The target is a PAS domain-containing protein: MMDIIMILSNINNYFDFKEIHTLCPFGQNDMFSIVNILSEVLFASEGLKNFLGITDEEIIGKSSYDFTLQVENHEISETHGKLITEIGIVTKIKFRLIHKSGELFWVESTAKSFTQKNSEDTMFFCLMKQIHCF

The starting nanobody, numbered sequentially rather than by an antibody scheme: QVQLQESGGGLVQAGGSLRLSCAKSGRDDKIVTMGWFRQAPGKEREFVAAILLTSSYTNYADSVKGRFTILRDKGMNTAYLQMNSLEPEDTAVYYCAASYGFPGRGENYYFWGQGTQVTVSS

Structure prediction before any mutation:
Amino acid sequence: MMDIIMILSNINNYFDFKEIHTLCPFGQNDMFSIVNILSEVLFASEGLKNFLGITDEEIIGKSSYDFTLQVENHEISETHGKLITEIGIVTKIKFRLIHKSGELFWVESTAKSFTQKNSEDTMFFCLMKQIHCF
Amino acid sequence: QVQLQESGGGLVQAGGSLRLSCAKSGRDDKIVTMGWFRQAPGKEREFVAAILLTSSYTNYADSVKGRFTILRDKGMNTAYLQMNSLEPEDTAVYYCAASYGFPGRGENYYFWGQGTQVTVSS
């Protein structure tokens, strides 16, 4: 809880999370991550790690595509391209996450870009909810 | 439909330089990244460099940092790989690739060229 609040407090100065909070309040049990422009995971919430059965050592610094199906990465990357090119948009996309066991789970990801304080580094906040898509 | 065509490969002595070019044809406004990969005989294809076409953001493999430079033209249809201080270990087929998303290391590139051979002799 406190680590997540500290991280979000540091980045909230450059980005408005109110729209995302209004639609889907988040905290320590919610599934979210922060990734950089290379799709490397900079932060993963406890909810996301518990959902995937993984630790920080297994996800921090790794490509976010390590946790998605390769056949769906085309569509996921197109969504990332929109976030890069269309300032201020919120994207939603459904795809499958891969649990440490290999089991697949459908999620809906809501994402928005923001700029890191003291640099022009673009970062991406990704909030995920489990859904049942068959 | 996007097509990628590499050029500029060839034979060069160690310590030399080459510039590869990759021309993107076809209209696809969603392509935002171009990159270079290489495959040496008996090895897996590996990432070399990528550039975000909408800016100057670049990503390099550690093995080429400081020696290779990826560039783009203003029209966002051509990427270049300037290769300096070439070593025999740089010998490979070099492939151009393109993506709708991040300039990452391989998992999100869906358009590929046919490759151009670079051979570095000792």
């Amino acid at each position: 809880m406190m680590d997540i609040i500290m991280i979000l407090s540091n980045i909230n100065n450059y980005f408005d999370f109110k729209e995302i909070h209004t639609l889907c309040p988040f905290g320590q049990n919610d599934m979210f991550s922060i990734v950089n422009i290379l799709s490397e995971v900079l932060f993963a919430s406890e909810g996301l790690k518990n959902f995937l059965g993984i630790t920080d050592e297994e996800i921090i610094g790794k490509s976010s595509y390590d946790f998605t199906l390769q056949v769906e990465n085309h569509e996921i990357s197109e969504t990332h391209g929109k976030l890069i090119t269309e300032i201020g948009i919120v994207t939603k996309i459904k795809f499958r996450l891969i649990h440490k066991s290999g089991e697949l789970f459908w999620v809906e990801s809501t994402a928005k870009s923001f700029t890191q304080k003291n640099s022009e580094d673009t970062m991406f906040f990704c909030l995920m909810k489990q859904i049942h898509c068959f | 439909q996007v097509q990628l065509q590499e050029s500029g490969g060839g034979l060069v002595q160690a310590g030399g330089s080459l510039r590869l070019s990759c021309a993107k044809s076809g209209r696809d406004d969603k392509i935002v990244t171009m990159g270079w990969f290489r495959q040496a005989p008996g090895k897996e294809r590996e990432f070399v460099a990528a550039i975000l076409l909408t800016s100057s953001y670049t990503n390099y493999a550690d093995s080429v940092k400081g020696r290779f430079t990826i560039l783009r033209d203003k029209g966002m249809n051509t990427a270049y790989l300037q290769m300096n201080s070439l070593e025999p270990e740089d010998t490979a087929v070099y492939y151009c690739a393109a993506s709708y998303g991040f300039p990452g290391r391989g998992e999100n590139y869906y358009f590929w060229g046919q490759g151009t051979q670079v051979t570095v002799s000792s």

All structures and outcomes here are computed predictions rather than measurements, and real binding may differ.

## Variant 1: Y110F

In the binder's CDR3, Y110 rests against target N73 and H74 and hydrogen-bonds to the H74 backbone. If Y110F were made, binding would probably improve, so this becomes the incumbent.

F110 keeps the packing without the hydrogen bond, and the backbone of binder E107 gains a bond to target Q70. The ring seems to be the useful part, while the hydroxyl may not repay the cost of shedding water.

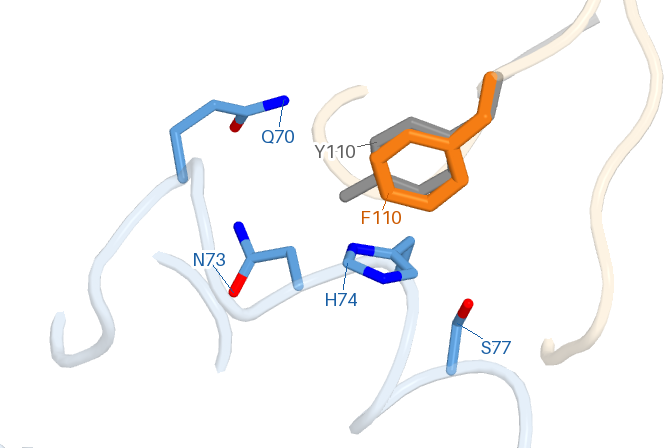
Y110F beside target Q70, N73, H74 and S77, with the old side chain gray, the new one orange and target residues blue. Here and below, any dashes link polar atoms that lie close in one sampled model; the text follows the consensus of the predictions, so the two can differ.

## Variant 2: F102S

F102 in CDR3 spreads across a largely hydrophobic target patch: I37, L38, S39, H80, I84 and F124. The F102S variant is predicted to bring no real gain or loss, and the incumbent stays.

Serine still touches target L38 and hydrogen-bonds to S39 and the I37 backbone, while binder P103 also reaches L38. These contacts may offset the lost aromatic packing.

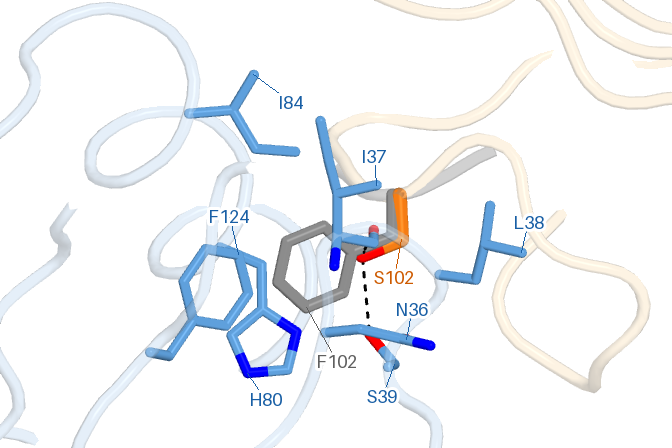
F102S with target I37, L38, S39, H80, I84 and F124.

## Variant 3: Y100R

This CDR3 swap replaces a tyrosine lying against the target's helical S77 and E78. Predicted binding verdict for Y100R: much worse, so Y100 stays.

Arginine forms a salt bridge with target E78 but leaves S77. Binder K30 stops packing on E78, and the bond from binder E107 to target Q70 disappears. A charge pair is apparently a poor substitute for a ring on this helix.

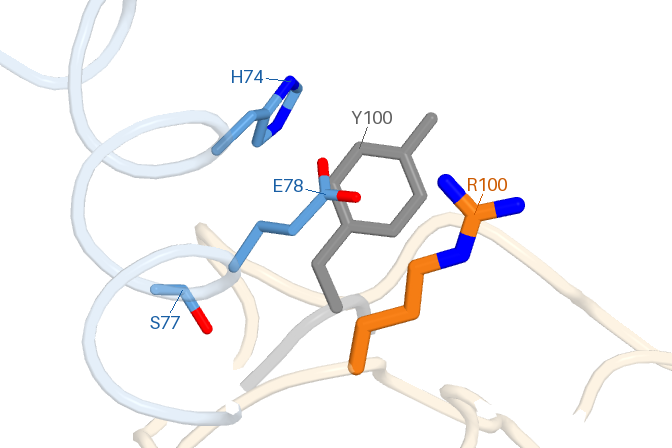
Y100R near target H74, S77 and E78.

## Variant 4: N59M

N59 in CDR2 touches L38 in a target loop. With N59M, binding would probably be badly compromised, and the swap is dropped.

Methionine still meets L38, but binder L52 loses target I37, and binder F102 loses target S39 and F124. The longer side chain may push its neighbours out of place, even though its chemistry suits a leucine.

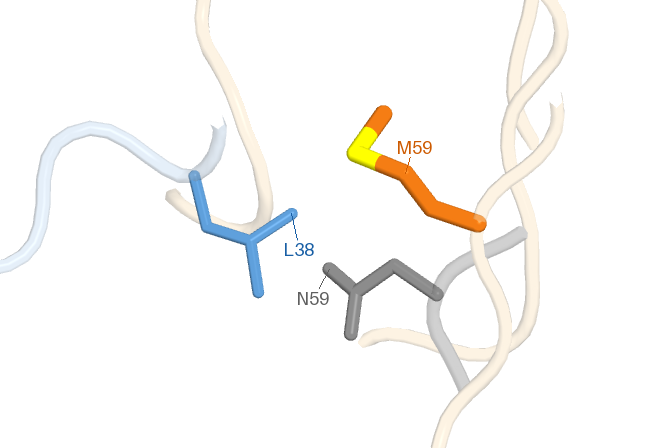
N59M next to target L38.

## Variant 5: L52Q

L52, also in CDR2, contacts target I37 and I84. The L52Q variant is one to drop, with far weaker predicted binding.

The complex has no reliable modelled arrangement, so there are no new contacts to read. A plausible cause is that a polar amide finds no hydrogen-bond partner between isoleucine side chains.

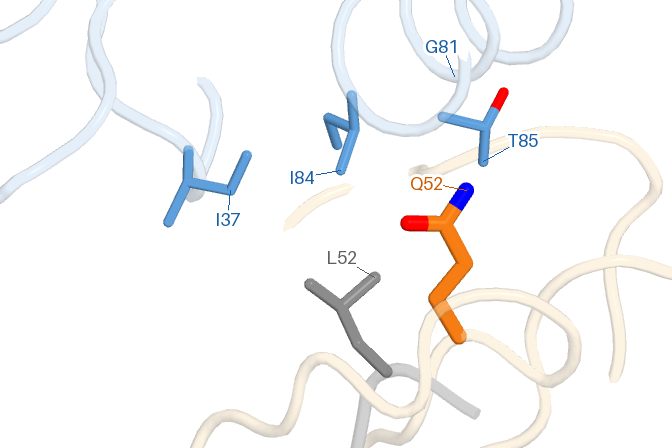
L52Q with target I37, G81, I84 and T85.

## Variant 6: N108G+F110Y

In CDR3, N108 leans on target Y65, and F110 on target N73 and H74. The computed binding verdict for N108G+F110Y is much worse, and neither swap is kept.

The binder cannot be placed with confidence. Glycine may remove packing and loosen the loop, while tyrosine undoes the earlier gain, but this pair cannot separate their effects.

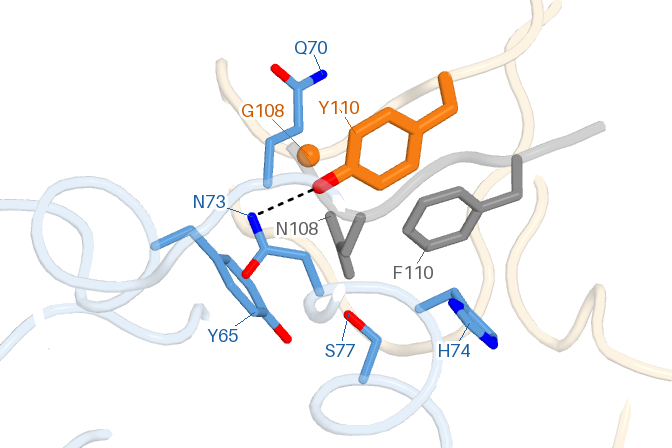
N108G+F110Y with target Y65, Q70, N73, H74 and S77.

## Variant 7: E107D

E107 in CDR3 touches target Y65, and its backbone hydrogen-bonds to target Q70. Shortening it with E107D would probably improve binding, and the incumbent now carries Y110F+E107D.

The D107 backbone bonds to target N73 instead, and binder L52 loses touch with target I37. Since the charge is unchanged, the shorter side chain may let the loop sit more comfortably, though the contacts alone do not explain the gain.

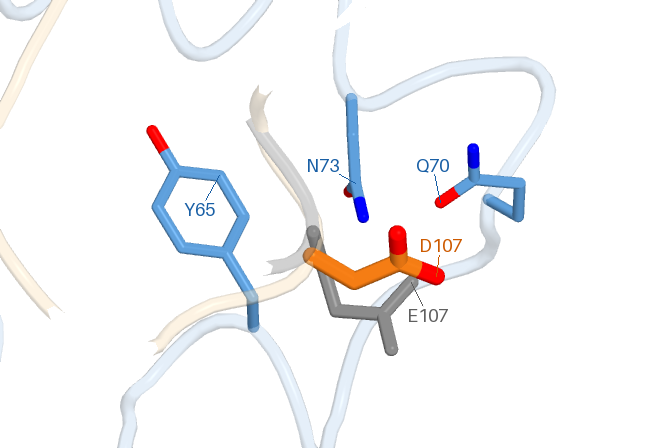
E107D among target Y65, Q70 and N73.

## Variant 8: P103L+D107G

Both swaps fall in CDR3, where P103 contacts target I37 and D107 has its backbone bond to target N73. The P103L+D107G variant is expected to bind worse and is dropped.

L103 touches target L38 and makes a backbone-to-backbone bond with I37, while G107 only grazes target Y65 and N73. Contacts appear elsewhere too, although binder F102 loses L38. Removing a proline and adding a glycine may leave the loop too flexible, but neither swap is tested alone.

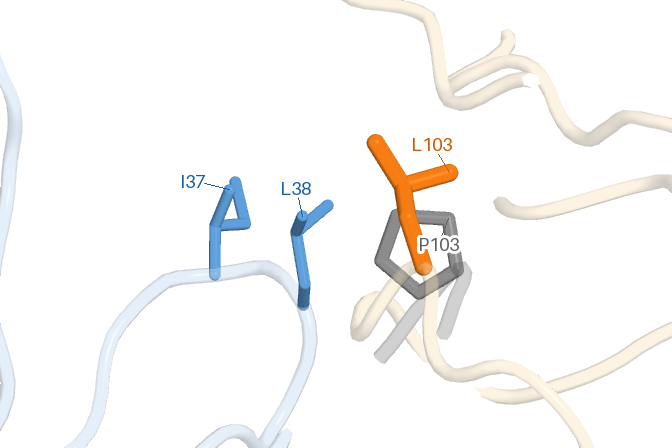
P103L beside target I37 and L38.

## Variant 9: G101P

G101 in CDR3 just brushes the target helix at S77, G81 and I84. Modelled binding verdict for G101P: sharply worsened, so glycine remains.

No trustworthy binding geometry emerges. Proline adds bulk, restricts backbone angles and removes the backbone NH, any of which could matter this close to the helix.

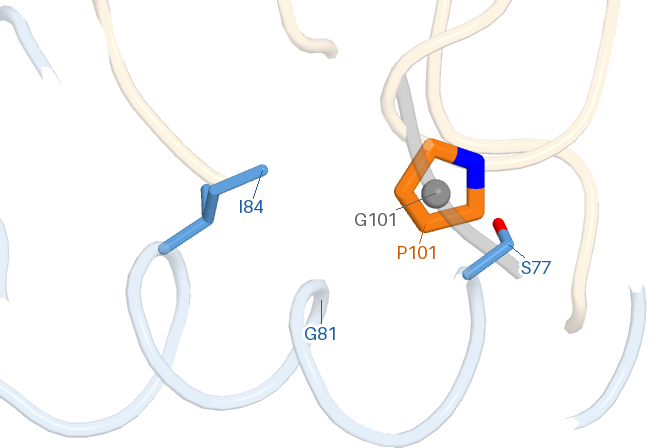
G101P facing target S77, G81 and I84.

## Variant 10: V32P

V32 in CDR1 makes only glancing contact with target G81 and T85. If V32P were made, binding would probably suffer greatly, so the incumbent stands.

Again the binder's position is uncertain. With so little direct contact to lose, the likelier problem is that proline distorts the CDR1 backbone.

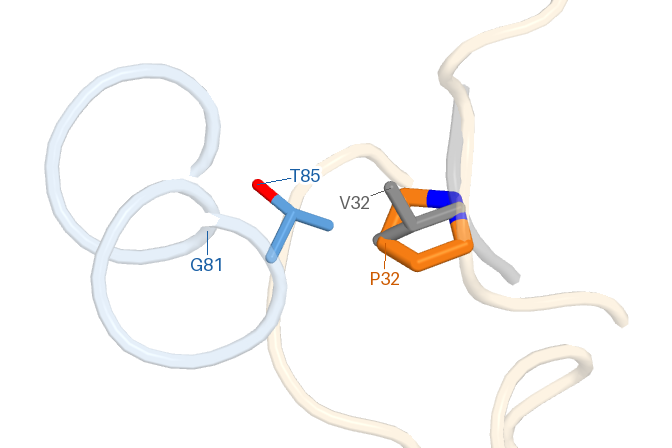
V32P near target G81 and T85.

## Variant 11: Y100F

The incumbent's Y100 lies along target H74, S77 and E78. The Y100F variant comes out about level in predicted binding and is not adopted.

Phenylalanine keeps the same packing. Target S77 also gains hydrogen bonds from binder S99 and the G101 backbone, plus contact with F110, without a net benefit. This suggests that the ring does the work at position 100 and the hydroxyl is optional.

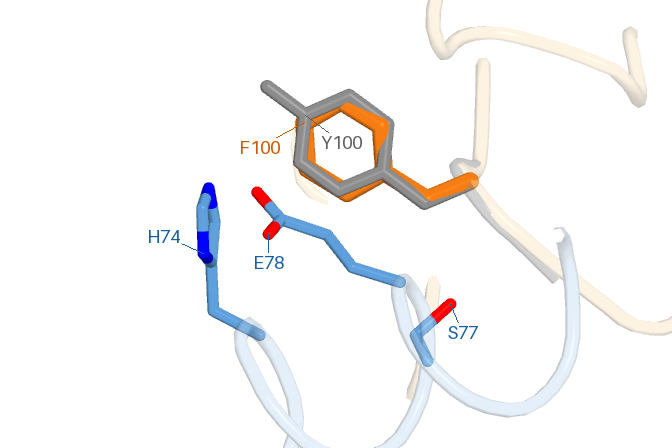
Y100F against target H74, S77 and E78.

## Variant 12: F110Y

This swap restores the hydroxyl to binder F110, which sits against target N73 and H74. The expected binding verdict for F110Y alone is far worse, so phenylalanine stays.

Tyrosine keeps the packing and hydrogen-bonds to the backbone of both residues, but binder D107 loses its bond to N73, and binder Y100 loses target S77. As in the first variant, accommodating the hydroxyl seems to come at the expense of the rest of CDR3.

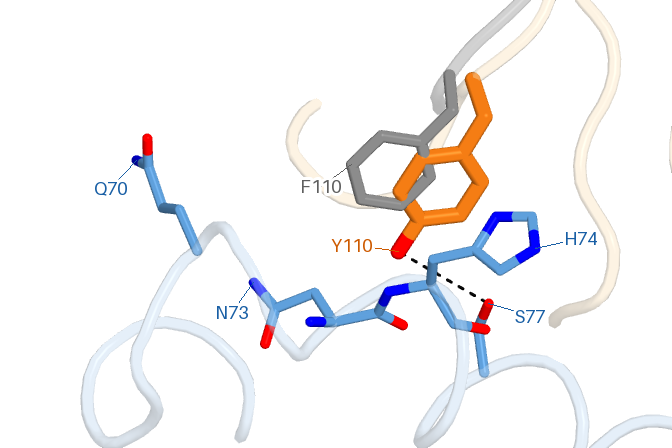
F110Y with target Q70, N73, H74 and S77.

## Variant 13: Y57R+F102M

Y57 in CDR2 covers target I37 and L38. F102 in CDR3 shares those and also reaches target S39, H80, I84 and F124. With Y57R+F102M, binding would probably be severely compromised, and both swaps are discarded.

R57 trades its packing for a salt bridge to target D121, M102 loses L38 and I84, and binder R105 pairs with target E40. The salt bridges apparently cannot replace the hydrophobic cover. The earlier tolerance of serine at 102 casts suspicion on Y57R, but methionine could be harmful too.

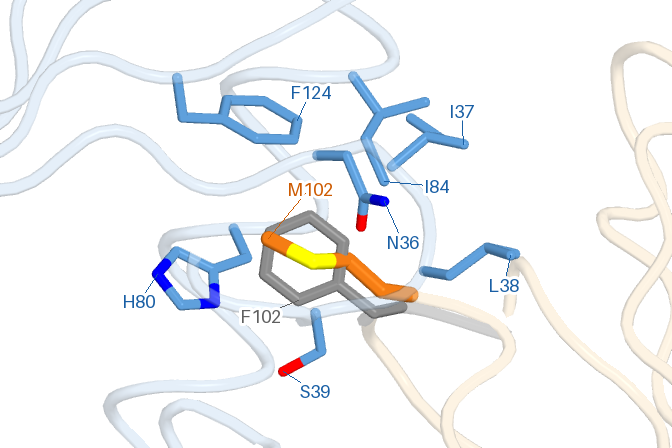
F102M with target I37, L38, S39, H80, I84 and F124.

## Variant 14: S99A

S99 in CDR3 hardly reaches target S77. The S99A variant is predicted to bind far worse and is set aside.

Alanine makes no consistent target contact, and binder D107 loses its backbone bond to target N73. Direct contacts explain little of so large a loss, so the serine hydroxyl may be helping to hold the loop's shape.

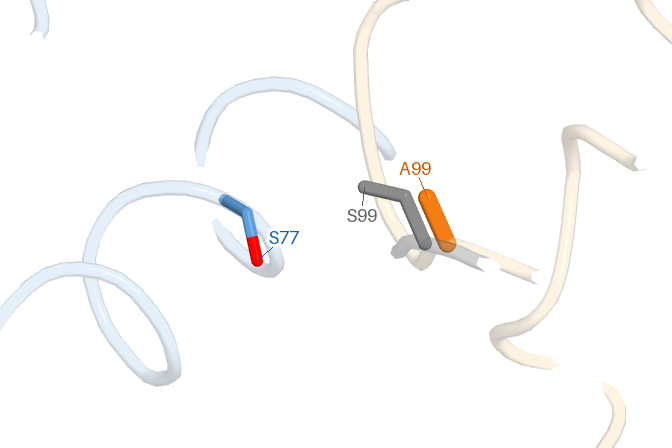
S99A beside target S77.

## Variant 15: V32I+G104R

V32 in CDR1 skims target G81 and T85, and G104 in CDR3 is only lightly in touch with target L38. Predicted binding verdict for V32I+G104R: improved, so both swaps join the incumbent.

I32 settles against target G81, I84 and T85, plausibly filling the space over the helix's glycine, while R104 only brushes target L38 and E40. Elsewhere, the binder's G101 backbone bonds to target S77, and binder R105 gains packing on target Y65 and a salt bridge to D66. Binder F102 gives up target S39, H80 and I84. The gain could come from the fuller packing, a rearranged CDR3 or both, so neither swap gets sole credit.

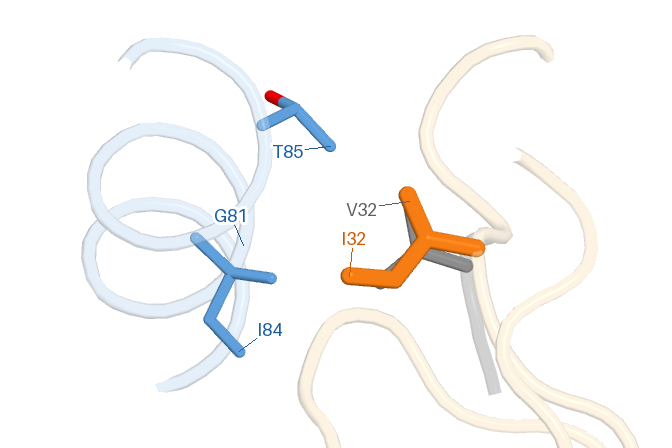
V32I with target G81, I84 and T85.

## Variant 16: K30N+Y100Q

K30 in CDR1 packs against target E78 and forms a salt bridge with it, while Y100 in CDR3 covers target H74, S77 and E78. If K30N+Y100Q were made, binding would probably be much weaker, so the incumbent holds.

N30 hydrogen-bonds to E78, and Q100 keeps the tyrosine's packing partners while adding hydrogen bonds to H74 and S77. These neutral polar contacts seem to be worth less than a salt bridge and a ring, though each swap's share is unknown.

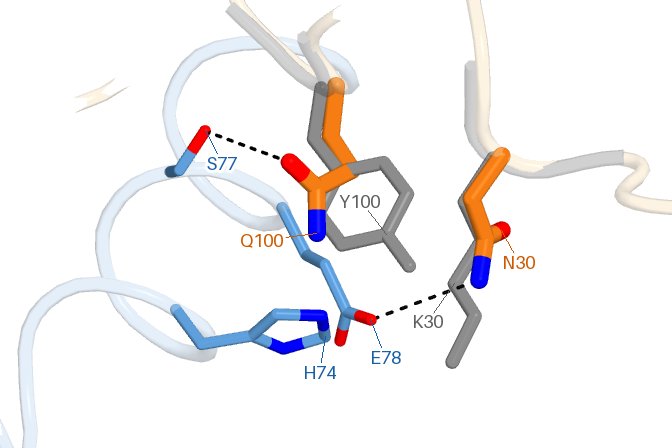
K30N+Y100Q around target H74, S77 and E78.

## What the predictions favor

The best design overall is V32I+G104R+E107D+Y110F, with a confidently modelled interface and far better predicted binding than the start: QVQLQESGGGLVQAGGSLRLSCAKSGRDDKIITMGWFRQAPGKEREFVAAILLTSSYTNYADSVKGRFTILRDKGMNTAYLQMNSLEPEDTAVYYCAASYGFPRRGDNYFFWGQGTQVTVSS

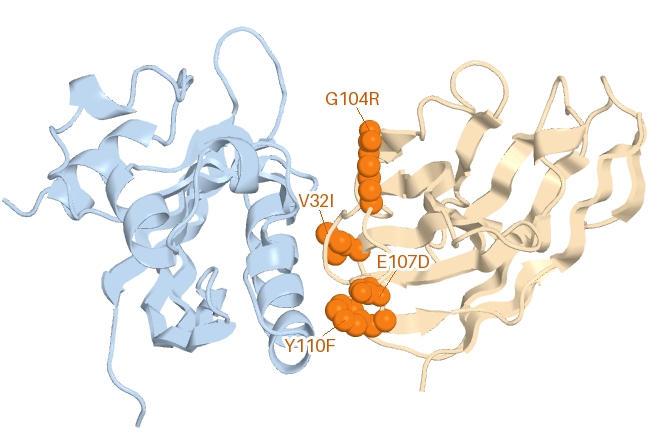
The whole final complex, with the target pale blue, the binder pale orange and side chains that differ from the start as orange spheres.

Along the target's helical surface from H74 to T85, the predictions favor an aromatic ring at binder position 100, either tyrosine or phenylalanine, and phenylalanine over tyrosine at 110. Aliphatic side chains at binder 32 and 52 cover the area around target I84, and binder K30 supplies a positive partner for target E78. The support for I32 and K30 comes only from paired swaps.

At the target's I37 and L38 loop, the favored design keeps binder Y57 and N59, whereas position 102 accepts serine as well as phenylalanine. Near target Y65, D66 and Q70, aspartate is preferred to glutamate at binder 107, with binder R105 and N108 resting on Y65 and R105 pairing with D66.

The predictions argue against proline at binder 32 or 101, glutamine at 52, methionine at 59 and loss of the S99 hydroxyl, so residues with little target contact are not automatically free to change. They also discourage trading the rings at 57 or 100 for salt bridges. Against this target, a new polar contact often accompanies weaker predicted binding when the surrounding packing is lost.